The surface covered by this nanobody was largely helical, with exposed hydrophobic side chains among charged ones and loops along its edge. It belonged to a DUF982 domain-containing protein from the Rhizobium/Agrobacterium group. All structures here were predicted, and every binding outcome was computed from them rather than measured.

Target sequence: MATADVLWNIPVYVRLQNGAEKSFQSVHDTLDFLENEWPSPRGAYHDAAVISCRKALNRQTSPAVSKELFLAACLEAGLAVRNNMRPGSHHSSPTVHRGL

Starting nanobody: QVQLVESGGGLVQAGGSLRLSCAASGFTFSNSYMAWFRRAPGKEREFVAAIYWSSGRTYYADSVKGRFTISRDHAKNTVSLQMNSLRPEDTAVYYCAAFFLYTRDGRVTDPAVYWGQGTRVTVSA

Computed backbone of the complex, before any changes:
């Protein structure tokens, strides 16, 4: 399993509609949540987050892309999100799409 | 190539207002969320507001609801954040983000996220 999982450098915190807060840092655990525990109807950004998490686990895309698309899926579902960067990091770096 | 450029930041006193703008170049938006995030000095980046480009549906962090309004302008390919009743805790660099879906045969295949370089907002007491 060690070669199958990928961790984000900083967790994403999600507040569910019942008020519970869950922390996500493992791409594997995030994919499991998206597939098995998703609390809302599945939309296009839910599907995009699933795809990007699978690609990140297969080393086909950067882990940062999977984290950002997970954030978008949460917004689509109406969930409150916190994307915390620790103080002293090298600034919030832009994620640049390669113009497809 | 895709670029997002934020503008409208500056210094303002508490209770004041600012309007941020995010201009996109290199493509035309469709089926995308546009969002604002912010990072305060010594703190982590946090979500502020988002708008789904096609429907105009909006989302806000609890800390800004009722004070900030996100909007889009189809003709100018821009997203704006009207910030009213500003407080010192709103001091941060504000970043525009675009969350895109690319499809093939009706299926999402290559989702992408773009970020701008940020615009600084300082709210003095």

Numbering runs sequentially along each chain, not by an antibody scheme. At the start, the binder's CDR3 lay across target Y45, A48, I51 and L69, CDR1 met Y45, and CDR2 and the framework reached L75. Each step was made on the best design so far, the baseline, and compared with it.

## Step 1: Position 31

The change was N to V at position 31 in CDR1, where asparagine had a backbone hydrogen bond to target Y45. Predicted affinity was lower. The variant could not be placed reliably, but a branched, nonpolar residue may have suited this loop less well.

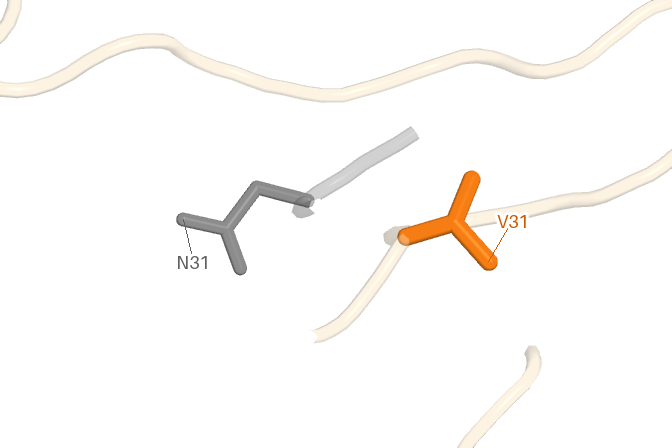
N to V at position 31, with the old side chain gray and the new one orange; target residues, blue in close-ups, are too distant to appear here. Dashes in these pictures mark polar contacts in a single prediction; some don't hold up in repeat predictions, and the text doesn't count them.

## Step 2: Positions 33 and 59

Y to I at position 33 in CDR1 came with Y to F at position 59 in CDR2. Binder Y33 had touched target Y45 and E76, and binder Y59 had rested on L75. The modelled interface improved greatly, and the pair entered the baseline.

In a shifted pose, I33 kept its packing and backbone hydrogen bond with target Y45, while F59 reached L75, L79 and A80. Binder Y52 loosened from Y45, but the framework gained hydrogen bonds to target N83 and N84. Losing a hydroxyl plausibly suited the nonpolar patch around L75, although neither change could be credited alone.

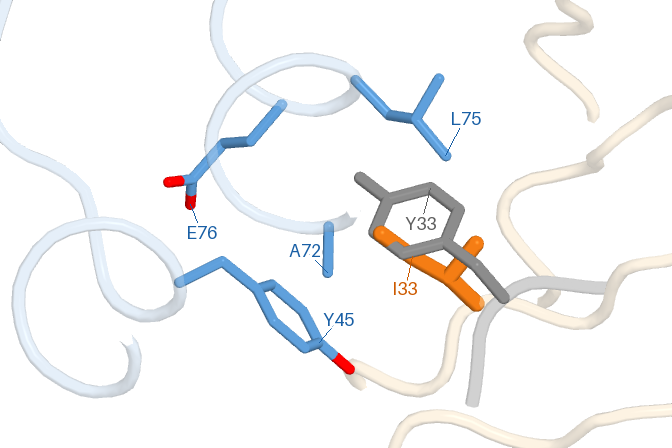
Y to I at position 33, beside target Y45, A72, L75 and E76.

## Step 3: Position 99

F to E at position 99 replaced a CDR3 residue that lay against target Y45, E68 and A72, with a backbone hydrogen bond to Y45. This was predicted to diminish binding sharply. No dependable pose emerged; the change probably both emptied a packing site and brought negative charge near E68.

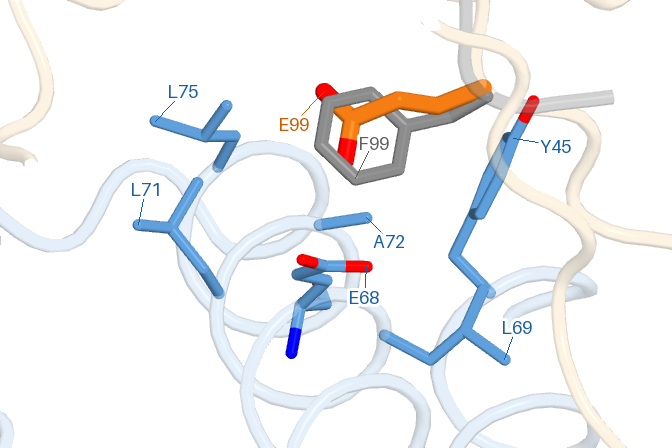
F to E at position 99, overlaid on the baseline pose near target Y45, E68 and A72.

## Step 4: Position 99

F to I at position 99 exchanged the same ring, between target Y45, E68 and A72, for an aliphatic group. The modelled interface deteriorated. Isoleucine touched only Y45 and lacked the backbone hydrogen bond, and binder E46 let go of target N84. Hydrophobicity apparently could not replace the ring's reach.

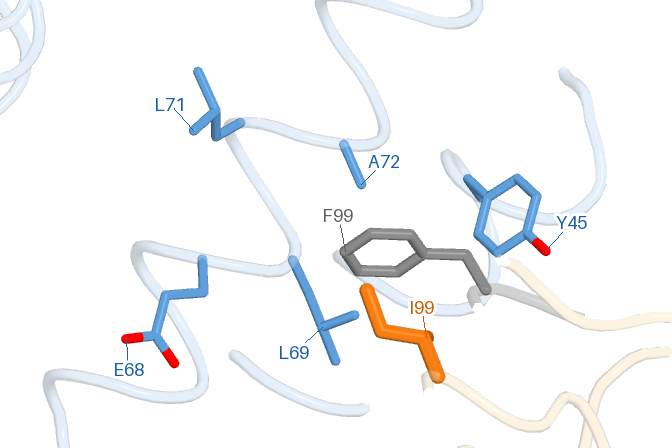
F to I at position 99, with target Y45, E68 and A72.

## Step 5: Position 108

In CDR3, V to W at position 108 enlarged a side chain nestled among target A44, D47, A48 and I51. Predicted affinity was far lower. The binder's placement became uncertain, perhaps because tryptophan was too bulky for this spot on the helix.

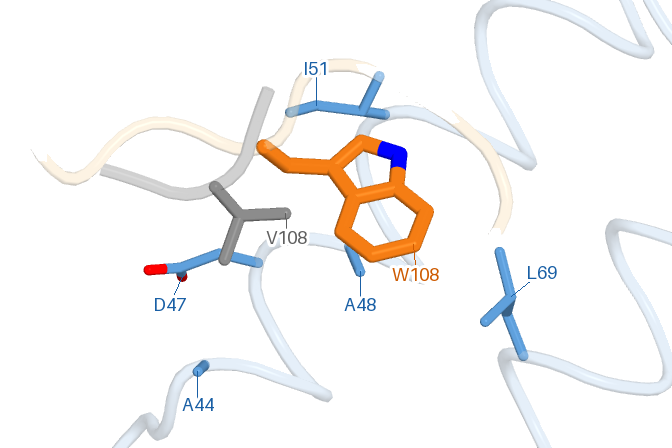
V to W at position 108, facing target A44, D47, A48 and I51.

## Step 6: Position 99

F to P at position 99 altered both the side chain contacting target Y45, E68 and A72 and the backbone bonded to Y45. The modelled interface deteriorated severely, leaving no trustworthy pose. Proline lacks an aromatic ring and an amide hydrogen, and it constrains the backbone; any of these could have mattered.

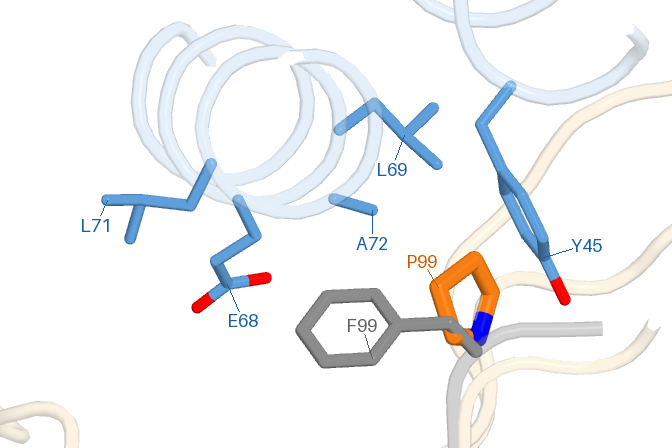
F to P at position 99, near target Y45, E68 and A72.

## Step 7: Position 111

The change was P to M at position 111, where the CDR3 proline sat against target A48, I51 and L69. It was predicted to diminish binding greatly. Methionine met S52 and L69 and made a backbone hydrogen bond to K55, but the pose moved and framework contacts with target L71, N83 and N84 were lost. The compact, rigid proline had probably kept the loop seated.

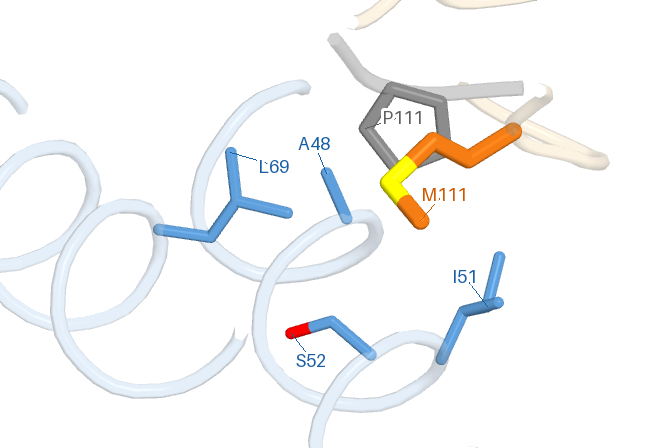
P to M at position 111, among target A48, I51, S52 and L69.

## Step 8: Position 100

F to L at position 100 trimmed a CDR3 residue that only grazed target Y45. Predicted affinity was higher, and the change was kept. Leucine also just brushed Y45, while binder E44 gained packing and a hydrogen bond with target N9. Local contacts did not explain the gain, which may have been indirect.

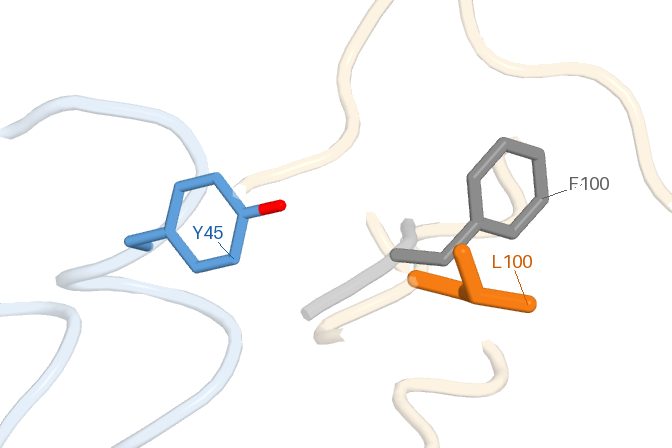
F to L at position 100, beside target Y45.

## Step 9: Position 108

V to L at position 108 lengthened the side chain touching target A44, D47, A48 and I51. The modelled interface deteriorated. Leucine lost A44 while retaining the others, suggesting that this site preferred the shorter shape of valine.

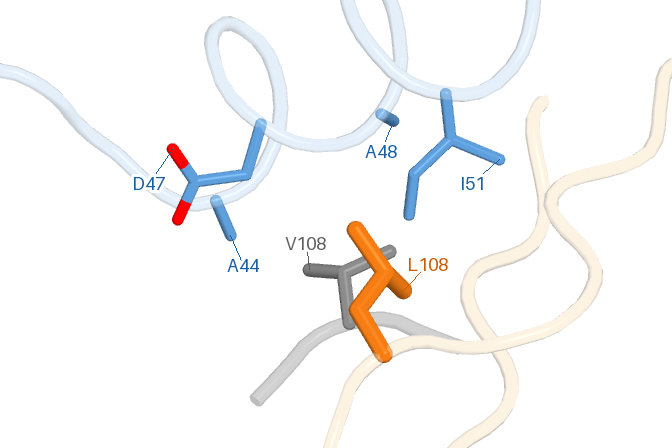
V to L at position 108, with target A44, D47, A48 and I51.

## Step 10: Position 59

F to M at position 59 swapped the CDR2 ring resting on target L75 for a flexible chain. Predicted affinity was much lower. Methionine still touched L75, and in the shifted pose binder R57 bonded to that residue's backbone. A flat, rigid ring may have supported the packing better.

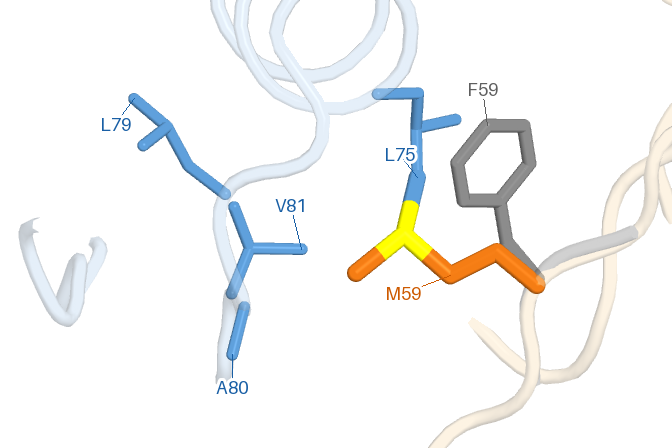
F to M at position 59, near target L75, L79, A80 and V81.

## Step 11: Positions 52 and 108

Y to I at position 52 in CDR2 was paired with V to L at position 108. The tyrosine had skimmed target Y45 and E76, and the valine had contacted A44, D47, A48 and I51. Together they were predicted to diminish binding strongly.

The binder moved, and its I33 and F59 gained contacts, but its L108 held only target D47 and its P111 lost I51. Poorer CDR3 seating was a likely cause, though the change at position 52 was never tested alone.

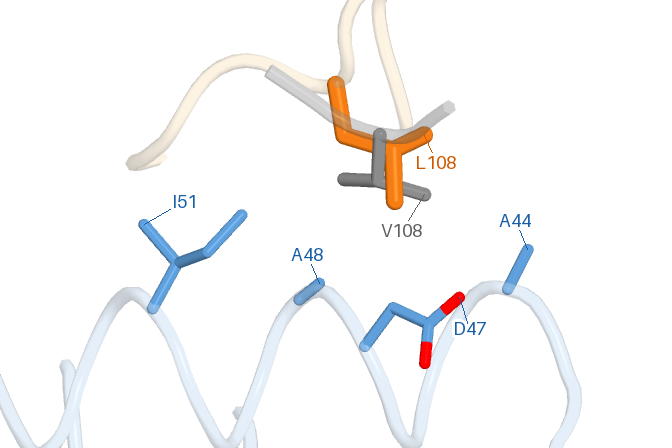
V to L at position 108 in the paired variant, facing target A44, D47, A48 and I51.

## Step 12: Positions 101 and 113

Within CDR3, L to F at position 101 accompanied V to L at position 113. Binder L101 had covered target A44 and Y45, and V113 had covered E68 and L69. The modelled interface deteriorated greatly, and no reliable arrangement was found. Either larger side chain might have crowded the helices.

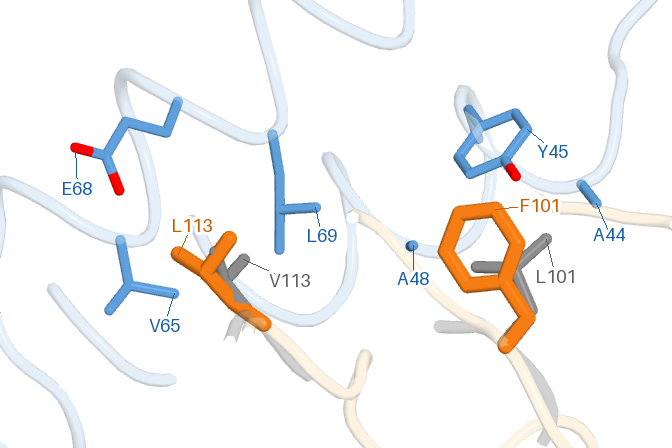
L to F at position 101 and V to L at position 113, with target A44, Y45, E68 and L69.

## Step 13: Position 99

F to Y at position 99 added a hydroxyl to the ring lying against target Y45, E68 and A72. Predicted affinity was far lower. Yet tyrosine kept those contacts and added a hydrogen bond to E68, so the contacts did not explain the result. One possibility was that burying the hydroxyl cost more than its bond repaid.

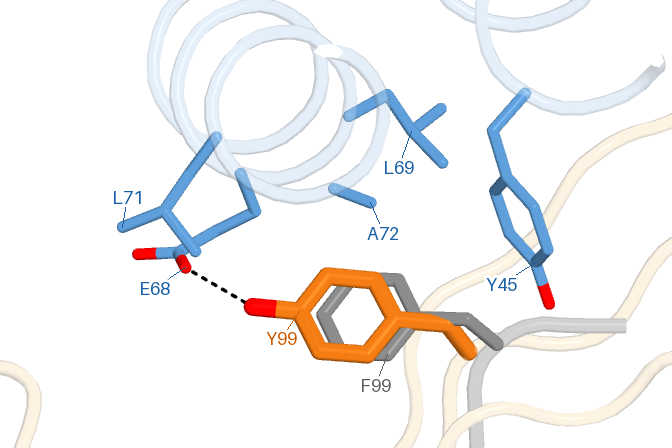
F to Y at position 99, among target Y45, E68 and A72.

## Step 14: Position 33

I to H at position 33 replaced the CDR1 residue that met target Y45 through packing and a backbone hydrogen bond. This was predicted to diminish binding substantially. Histidine touched and hydrogen-bonded to Y45, but the backbone bond disappeared, the pose shifted, and framework contacts with target N9, N83 and N84 were lost. A polar ring seemingly fitted less well than isoleucine.

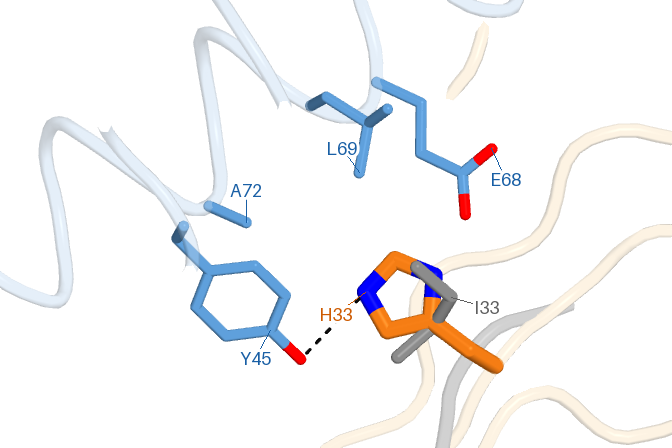
I to H at position 33, with the earlier binder overlaid on the new pose near target Y45 and A72.

## Step 15: Position 101

L to M at position 101 removed the branch from the CDR3 side chain on target A44 and Y45. The modelled interface deteriorated sharply. Methionine retained both partners, although binder E44 lost its packing against target N9. So small a difference hardly explained the outcome; leucine's firmer shape may have mattered.

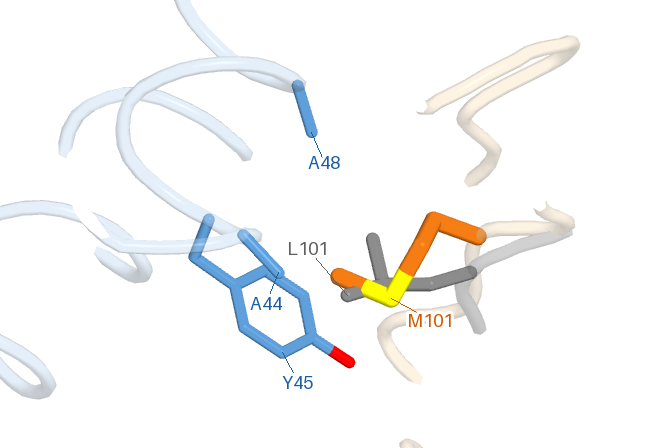
L to M at position 101, beside target A44, Y45 and A48.

## Step 16: Position 32

S to Y at position 32 enlarged a CDR1 residue in marginal contact with target Y45. The change was predicted to boost binding and joined the baseline. Tyrosine itself scarcely met Y45, but the pose adjusted: binder L101 gained target A48, while binder N31 lost its backbone bond to Y45. The benefit perhaps came from reseating the neighbouring loops.

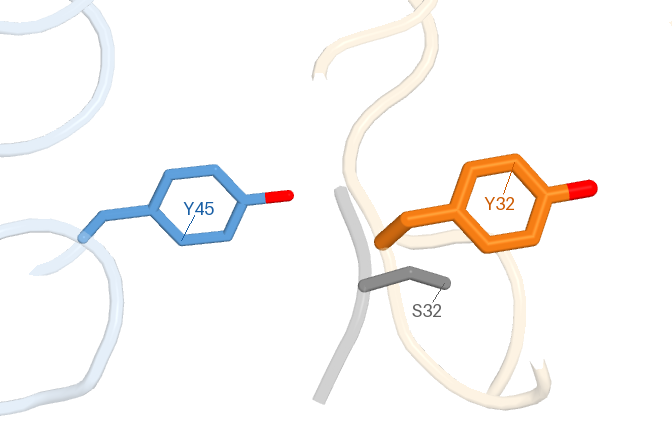
S to Y at position 32, near target Y45.

## Step 17: Positions 108 and 109

V to T at position 108 came with T to N at position 109 in CDR3. The valine had sat among target A44, D47, A48 and I51, while the threonine had lightly brushed I51 and K55. Predicted affinity was much lower.

In the altered pose, T108 made no lasting contact and N109 only grazed K55. Binder L101 and P111 lost target A48 and I51, respectively. A hydroxyl at a nonpolar packing site was a plausible cause, but the two effects were not separated.

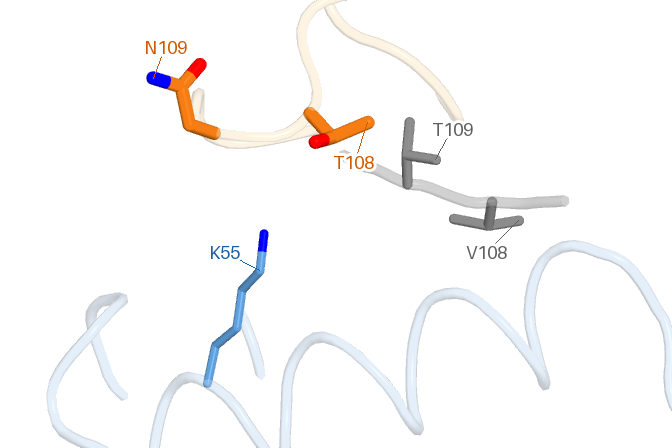
V to T at position 108 and T to N at position 109, with the earlier binder overlaid on the new pose near target K55.

## Step 18: Position 113

V to Y at position 113 put an aromatic ring where the CDR3 valine had leaned on target E68 and L69. The modelled interface deteriorated severely. The complex could not be modelled with confidence, possibly because the ring lacked room against the helix.

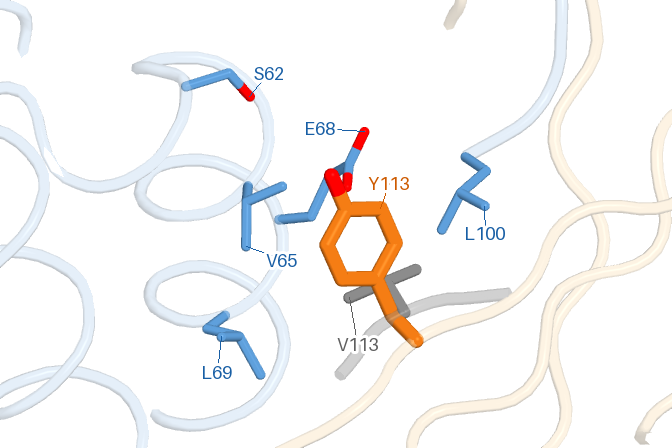
V to Y at position 113, overlaid on the baseline pose near target V65, E68 and L69.

## What the predictions favored

The best design came from step 16, with predicted affinity far higher than the start and a confidently modelled interface. It carried S to Y at position 32, Y to I at position 33, Y to F at position 59 and F to L at position 100.

Final nanobody: QVQLVESGGGLVQAGGSLRLSCAASGFTFSNYIMAWFRRAPGKEREFVAAIYWSSGRTFYADSVKGRFTISRDHAKNTVSLQMNSLRPEDTAVYYCAAFLLYTRDGRVTDPAVYWGQGTRVTVSA

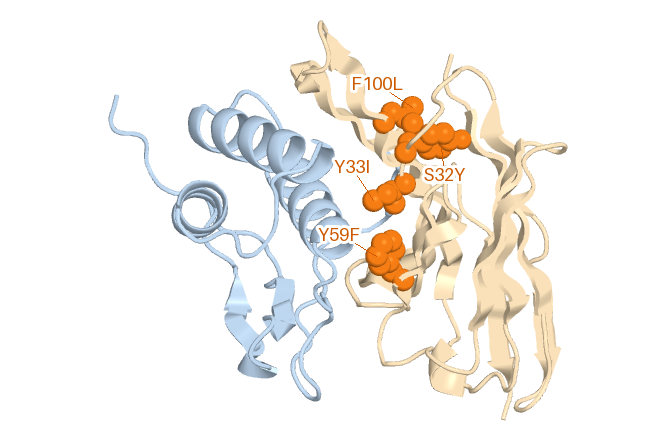
The final complex, with the target pale blue, the binder pale orange and side chains differing from the start shown as orange spheres.

The predictions favored closely fitted, nonpolar side chains on the target's helices. Around target Y45, these were isoleucine at binder position 33, phenylalanine at 99 and leucine at 101. The surface formed by target A48, I51 and L69 suited the binder's compact V108, P111 and V113, and target L75 suited the rings of binder F47 and F59. Salt bridges supplemented this packing, joining binder R45, D62 and D110 to target E68, R15 and K55, respectively. At the fringe, the models preferred binder Y32 and L100, although neither made much direct contact.

The predictions argued against added bulk at 108, 111 and 113, polar groups at 33 and 99, loss of the ring at 99, and flexible methionine at 59, 101 or 111. In these models, a new hydrogen bond did not make up for replacing a well-fitted side chain.